Binder variants against a DUF4143 domain-containing protein

The target is a DUF4143 domain-containing protein from Bacteroidota.

Target sequence: MDKKIGAYKSPGKVHSFDFVFEGEIRFGPNYYKLILDGDLINNRIFGFEFKWHPESRYLALQEWLTTDYQKGPITALTLIDLKTRKFAKISKADKGYIRPLKFEKELIVFEKEYLAKGKIVEYEINYEQIENWEKE

Starting minibinder sequence: MTEKDKRIVKRAYDFLQAKGYISSAVSERAVQRVYLLYMNNPELAALDDDQAFENFLMEELKDEKALSLKDIKNILNVIYAYVNWPDDD

Modelled complex:
């Protein structure tokens, strides 16, 4: 826990999180564990990309599904429902980085950045229609 | 430099500039120099110590006034992907 970065507070300061440095991929970004409202989230790894829902209901994160960078990163768009404390992986980028951009009404707008293709593609998903919520 | 090398450098430069991952003052030639040092020093680049290779580049390229350590890290990230992560899905 010696290398905490934060605290990152939600709108209205209702919630907060810290990143805890975990490691670095080859010539690439750092990855972190998450401390959410004082609780360490076990067995999950995140990049330095996030967005709060404007009503502090959700936290959108770039989750790393592997740290084996030999064939490129695999990242997910992960939402945390801060009321229920459940998680949902709602999109995945193979050999790419997910970057949440903004919550716009019922939509989460995000990018998938594919470095090896020199390509960035923008997406949106209706977060009010997500059904695959799972506990931490 | 091969034609393949030139295409990689051009693609990397265009992408890095378009997304603001390098300072606008960083030239395509600076990106090319990073690429060639990476390709021509495989034993040093293969060491399990990113900082050592990054510091080597900072020293070799200290005449590139616009090139920061942050720029070098971003260039290497993109170049590594183009060289080592297959383009096909």
């Amino acid at each position: 826990m010696d290398k905490k970065i934060g605290a990152y507070k939600s709108p209205g300061k209702v919630h907060s999180f810290d990143f805890v440095f975990e490691g670095e991929i080859r010539f690439g970004p750092n990855y972190y564990k998450l401390i959410l409202d004082g609780d360490l989230i076990n067995n999950r790894i995140f990049g330095f990309e996030f967005k709060w829902h404007p009503e502090s209901r959700y936290l959108a994160l770039q989750e790393w599904l592997t740290t084996d960078y030999q064939k490129g990163p695999i990242t997910a768009l992960t939402l945390i429902d801060l009321k229920t404390r459940k998680f949902a992986k709602i999109s995945k980028a193979d050999k790419g980085y997910i970057r949440p951009l903004k919550f716009e009404k019922e939509l989460i707008v995000f990018e998938k950045e594919y470095l090896a293709k020199g390509k960035i593609v923008e997406y949106e998903i209706n977060y009010e229609q997500i059904e695959n919520w799972e506990k931490e | 430099m091969t034609e393949k090398d030139k295409r990689i450098v051009k693609r990397a430069y265009d992408f890095l500039q378009a997304k603001g991952y390098i300072s606008s003052a960083v030239s395509e030639r600076a990106v090319q120099r990073v690429y060639l040092l990476y390709m021509n020093n495989p034993e040093l680049a293969a060491l399990d110590d990113d900082q050592a290779f990054e510091n080597f580049l900072m020293e070799e390229l200290k005449d590139e006034k616009a090139l920061s350590l942050k720029d070098i890290k971003n260039i290497l990230n993109v170049i590594y992907a183009y060289v080592n992560w297959p383009d096909d899905d």

All structures and changes in binding described here are computed predictions, with no laboratory measurement behind them.

Problem 1. N77, in the binder's fifth helix, forms a hydrogen bond with the backbone of target F27. How does N77A compare with the starting design, the first baseline?

Solution. Predicted affinity rises. A77 gives up the hydrogen bond and only grazes target F27 and L115. The bond may not have repaid the cost of holding a polar amide beside these hydrophobic residues. N77A joins the baseline.

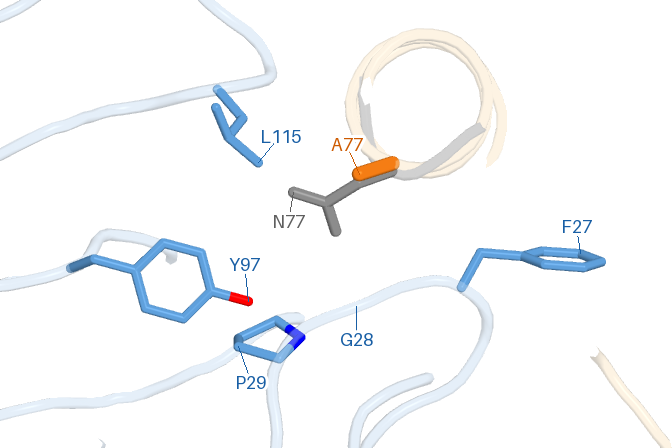
N77A beside target F27, Y97 and L115, with the old side chain gray, the new one orange and target residues blue. Here and below, any dashes link polar atoms that lie close in one sampled model; the text follows the consensus of the predictions, so the two can differ.

Problem 2. Binder A77 lies just within reach of target F27 and L115. What does A77F do?

Solution. The variant is predicted to bind worse. F77 contacts target F27, G28, P29, Y97 and L115, but binder Y21 loses its packing against target E113, as does binder A81 against target A116. Binder K19 also comes near the like-charged target R99. The ring probably gains its contacts by displacing the rest of the binder, and A77 stays.

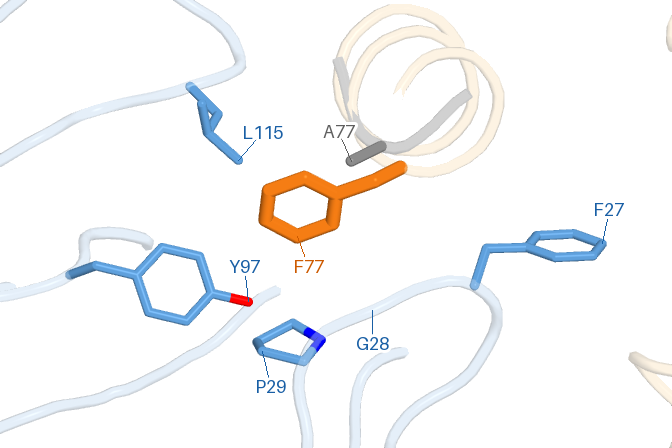
A77F with target F27, G28, P29, Y97 and L115.

Problem 3. D88, in the binder's tail, makes marginal contact with target K95. How does D88W fare?

Solution. Predicted affinity falls. W88 merely brushes target A116, while binder D87 gains a salt bridge to target K95. A large hydrophobic ring with little to cover may suit this spot less than a charged group. The baseline keeps D88.

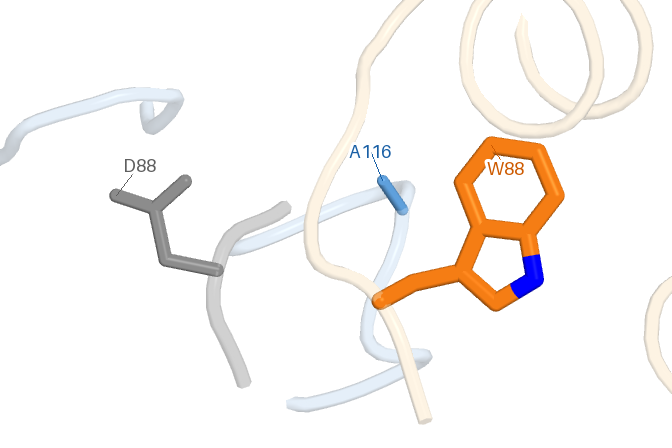
D88W near target A116, with the old binder laid onto the new pose.

Problem 4. A81, in the binder's fifth helix, rests against target L115 and A116. What follows from A81W?

Solution. This is expected to be a far weaker binder. It cannot be placed reliably on the target, so its contacts are unknown. Alanine's methyl group likely sits where the chains come too close to admit an indole ring. A81 is retained.

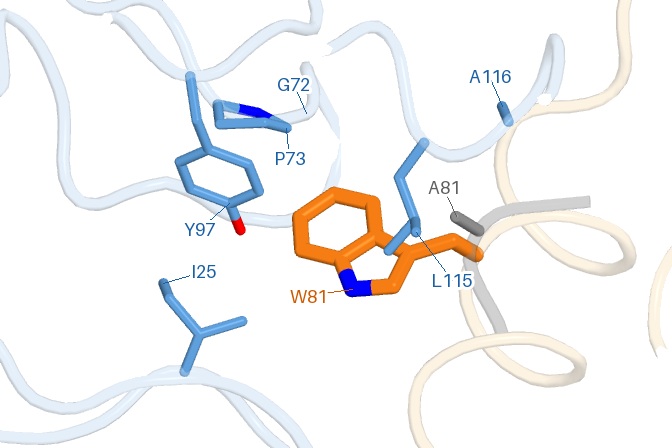
A81W with target I25, G72, P73, Y97, L115 and A116.

Problem 5. On the same helix, binder Y80 lies against target R26, F27 and Y69. What is the effect of Y80I?

Solution. Predicted affinity falls sharply, and no trustworthy arrangement of the complex emerges. Isoleucine is hydrophobic, but it is short and branched, and presumably cannot span these target residues as a flat ring does. Y80 stays.

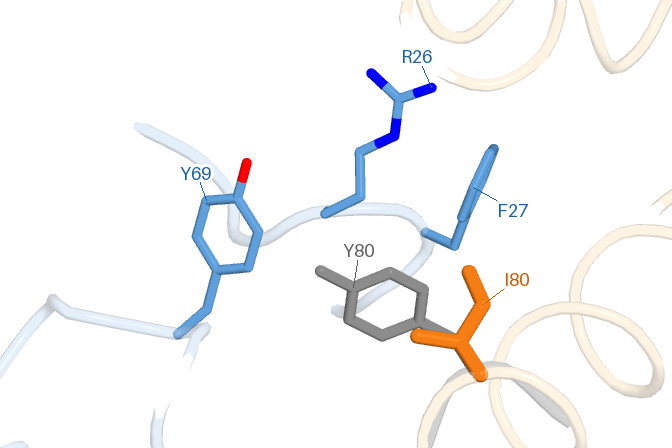
Y80I laid onto the earlier design's pose, with target R26, F27 and Y69.

Problem 6. N84, at the end of the binder's fifth helix, lightly meets target Q70. How does N84Y compare with the baseline?

Solution. It is predicted to bind worse. Y84 engages target Q70 no more closely, and binder F15 and Y21 both stop packing against target E113. The added bulk may shift the binder while gaining nothing locally, and the mutation is dropped.

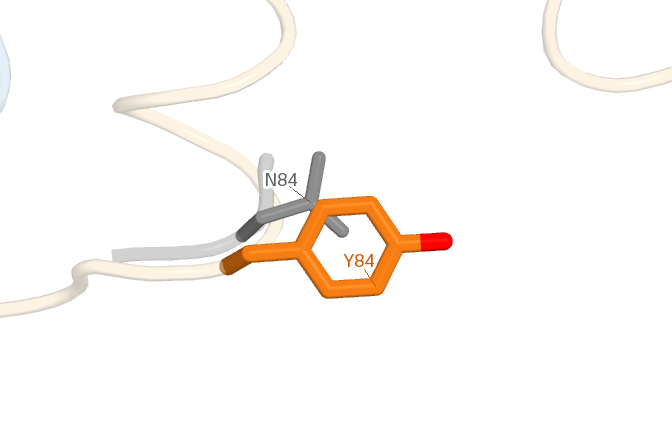
N84Y, with no target residue close enough to be drawn.

Problem 7. K19, in the binder's first helix, leans on target I120. What happens with K19Q?

Solution. A stronger binder is expected. Q19 leans on target I120 too, so the contacts alone do not explain the gain. Removing a positive charge may ease repulsion from target R99, which the lysine approaches in the A77F variant. K19Q is carried forward with N77A.

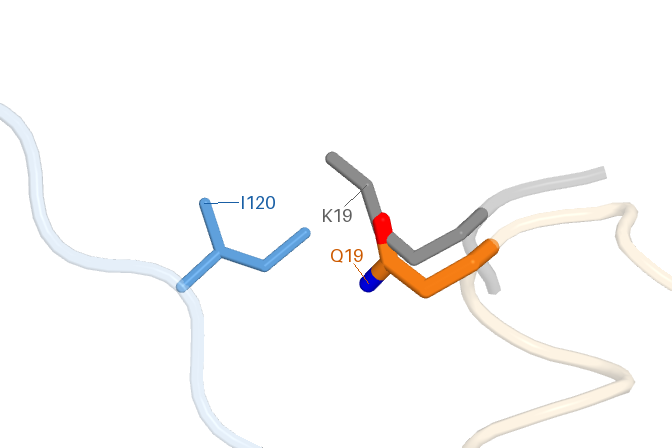
K19Q beside target I120.

Problem 8. Y82, in the binder's fifth helix, contacts target A116 and K117 and hydrogen-bonds to the backbone of target G118. What does Y82F do?

Solution. Predicted affinity is about the same. F82 loses the hydrogen bond but lies along target L115 through G118, and binder V78 and W85 gain contact with target L115. Either the hydroxyl matters little or the new packing offsets its loss. The baseline is unchanged.

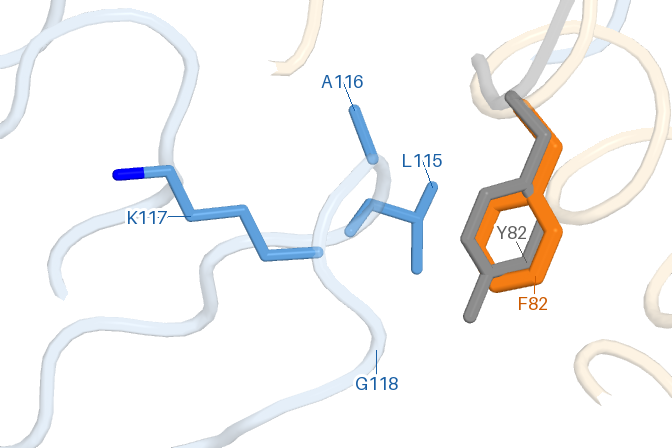
Y82F with target L115, A116, K117 and G118.

Problem 9. Binder Y82 thus still sits against target A116 and K117, bonded to the backbone of target G118. How does Y82S fare?

Solution. Predicted affinity rises greatly. S82 itself only skims target L115 and A116, but R11, in the binder's first helix, gains a hydrogen bond to the backbone of target A116 and settles against target K117. The small serine probably leaves room for the arginine to approach. Y82S enters the baseline.

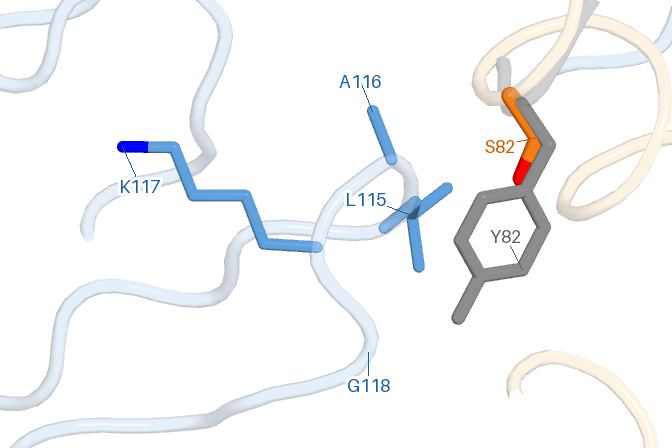
Y82S with target L115, A116, K117 and G118.

Problem 10. Binder Y80 continues to contact target R26, F27 and Y69. What is the effect of Y80F?

Solution. The variant is predicted to bind about as well as the baseline. F80 keeps the same partners. Taken with Y80I, this trial suggests that the aromatic ring matters and the hydroxyl is dispensable. Y80 remains.

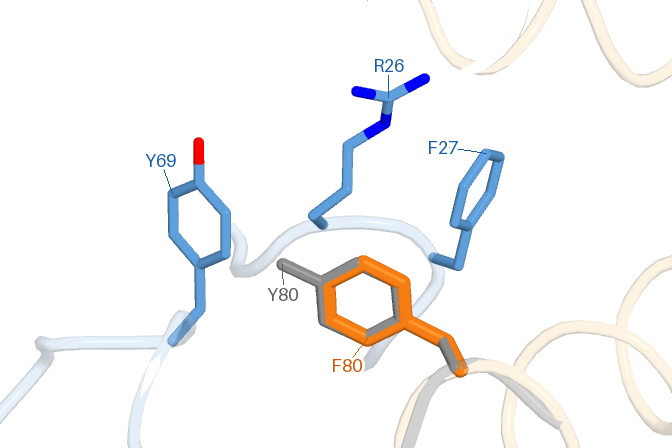
Y80F with target R26, F27 and Y69.

Problem 11. L47, in a binder loop, hydrogen-bonds through its backbone to target R26. What follows from L47K?

Solution. Predicted affinity hardly moves. K47 makes the same bond, although binder D87 loses contact with target K117. A bond made by the main chain likely depends little on the side chain. The mutation is not kept.

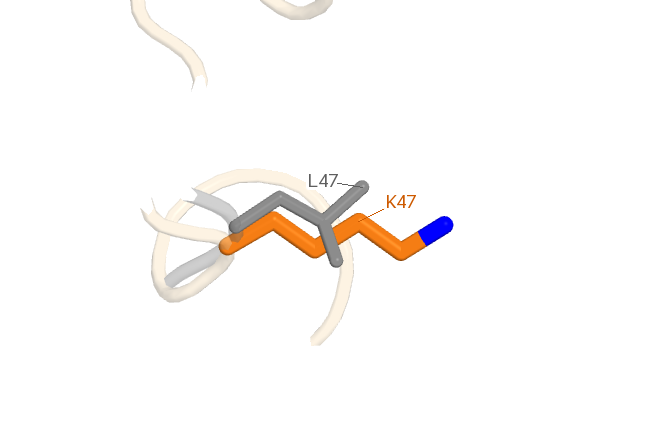
L47K, with no target residue near enough to be shown.

Problem 12. Q17, in the binder's first helix, has no consistent contact with the target. How does Q17R compare?

Solution. It is expected to be neither a stronger nor a weaker binder. R17 also finds no lasting partner, so the added charge probably lies outside the interface. The baseline keeps Q17.

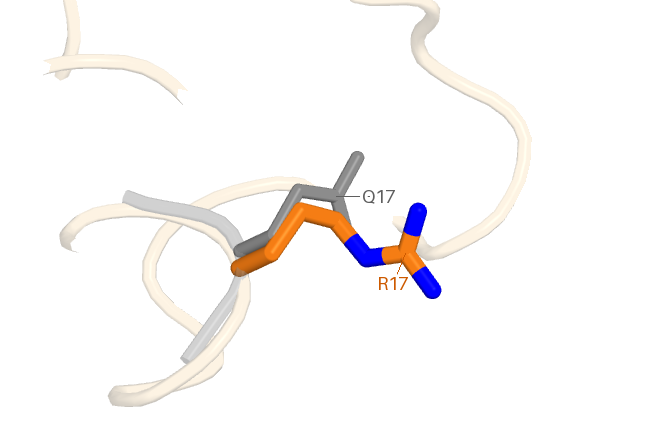
Q17R, with no target residue within drawing distance.

Problem 13. D50, in the binder's fourth helix, contacts target R26 and F27, forming a salt bridge with the former and a hydrogen bond to the backbone of the latter. It also lies near the like-charged target E24. What does D50L do?

Solution. Predicted affinity holds roughly steady. L50 trades the polar bonds for packing against target E24 and R26, and the backbone of binder A46 gains a hydrogen bond to target R26. Binder Y80 loses contact with target R26, and binder W85 with target I25. The new contacts and relief from charge repulsion may balance these losses. D50 stays.

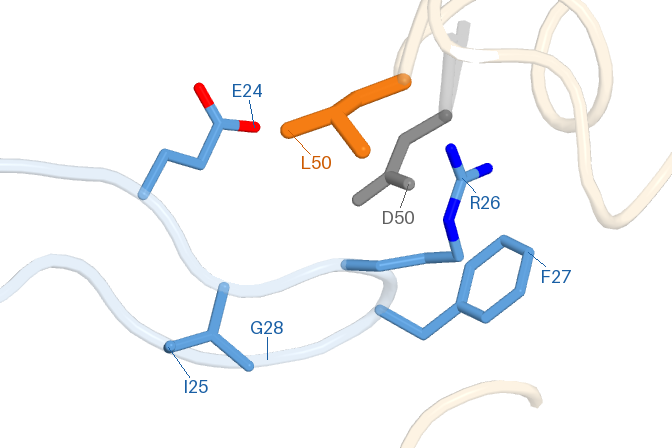
D50L with target E24, I25, R26, F27 and G28.

Problem 14. Binder L47 still reaches target R26 through a backbone hydrogen bond. What happens with L47W?

Solution. The variant is predicted to bind much as before. W47 preserves the bond. With leucine, lysine and tryptophan all faring alike, the side chain here seems to contribute little. L47 is retained.

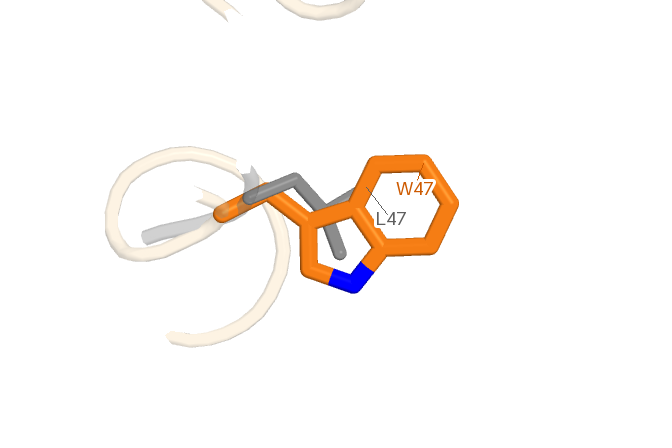
L47W, with no target residue close enough to appear.

Problem 15. Binder S82 makes only light contact with target L115 and A116. How does S82L fare?

Solution. A weaker binder is expected. L82 presses against target A116, but binder R11 loses both its bond to that residue's backbone and its packing against target K117. These are the contacts gained with Y82S, which supports the inference that tyrosine, phenylalanine and leucine all obstruct the arginine. S82 stays.

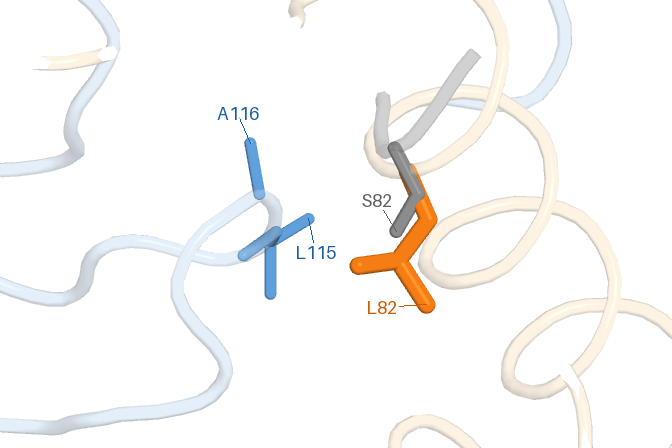
S82L with target L115 and A116.

Problem 16. D89, the binder's C-terminal residue, has no persistent partner on the target. What is the effect of D89Y?

Solution. Predicted affinity is essentially unchanged. Y89 forms no stable contact either, perhaps because the chain end is mobile. The mutation is not carried forward.

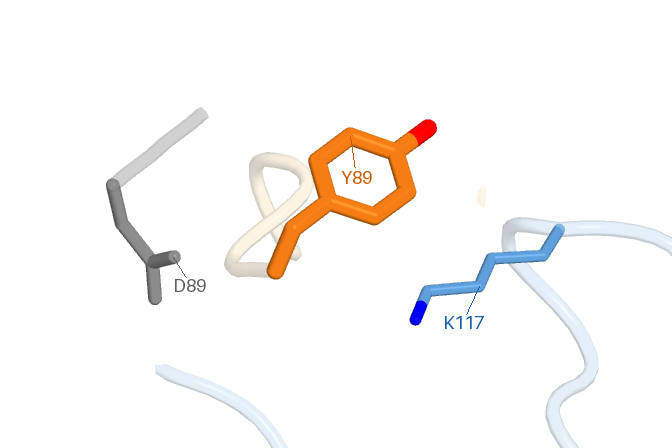
D89Y with target K117, the old binder laid onto the new pose.

The best design in the series carries K19Q, N77A and Y82S. It is predicted to bind far better than the starting design, and its interface is modelled with confidence.

Final sequence: MTEKDKRIVKRAYDFLQAQGYISSAVSERAVQRVYLLYMNNPELAALDDDQAFENFLMEELKDEKALSLKDIKNILAVIYASVNWPDDD

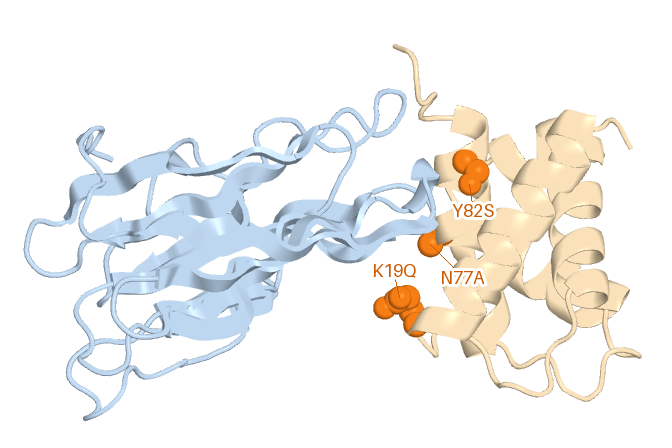
The whole final complex, with the target pale blue, the binder pale orange and the side chains changed by K19Q, N77A and Y82S as orange spheres.

Against this target, the predictions favor a binder that covers both the loop holding target R26 and F27 and the stretch from target E113 to I120. At the loop, they favor an aromatic ring at binder position 80, either tyrosine or phenylalanine. Hydrophobic binder residues F53 and L76 also meet target F27, while the backbones of binder A45 and L47 bond to target R26. Binder position 47 accepts varied side chains, and position 50 takes aspartate or leucine.

Along the other stretch, binder A81 fits against target L115 and A116, binder F15 spreads from target E113 to I120, and binder Y21 and R11 supply hydrogen bonds. Neutral glutamine is favored over lysine at binder position 19. Nearby, binder W85 covers target I25 and K71 through P73. The roles of binder R11, F15, Y21, A45, F53, L76 and W85 rest on modelled contacts alone, since no trial varies them.

The predictions also favor small side chains on the binder's fifth helix: alanine at 77 and 81, and serine at 82, apparently to make room for R11. They argue against bulk at those positions, against losing the ring at 80, and against the large aromatics tried at 84 and 88. A side chain that adds contacts of its own can still lower predicted affinity when others are lost across the interface.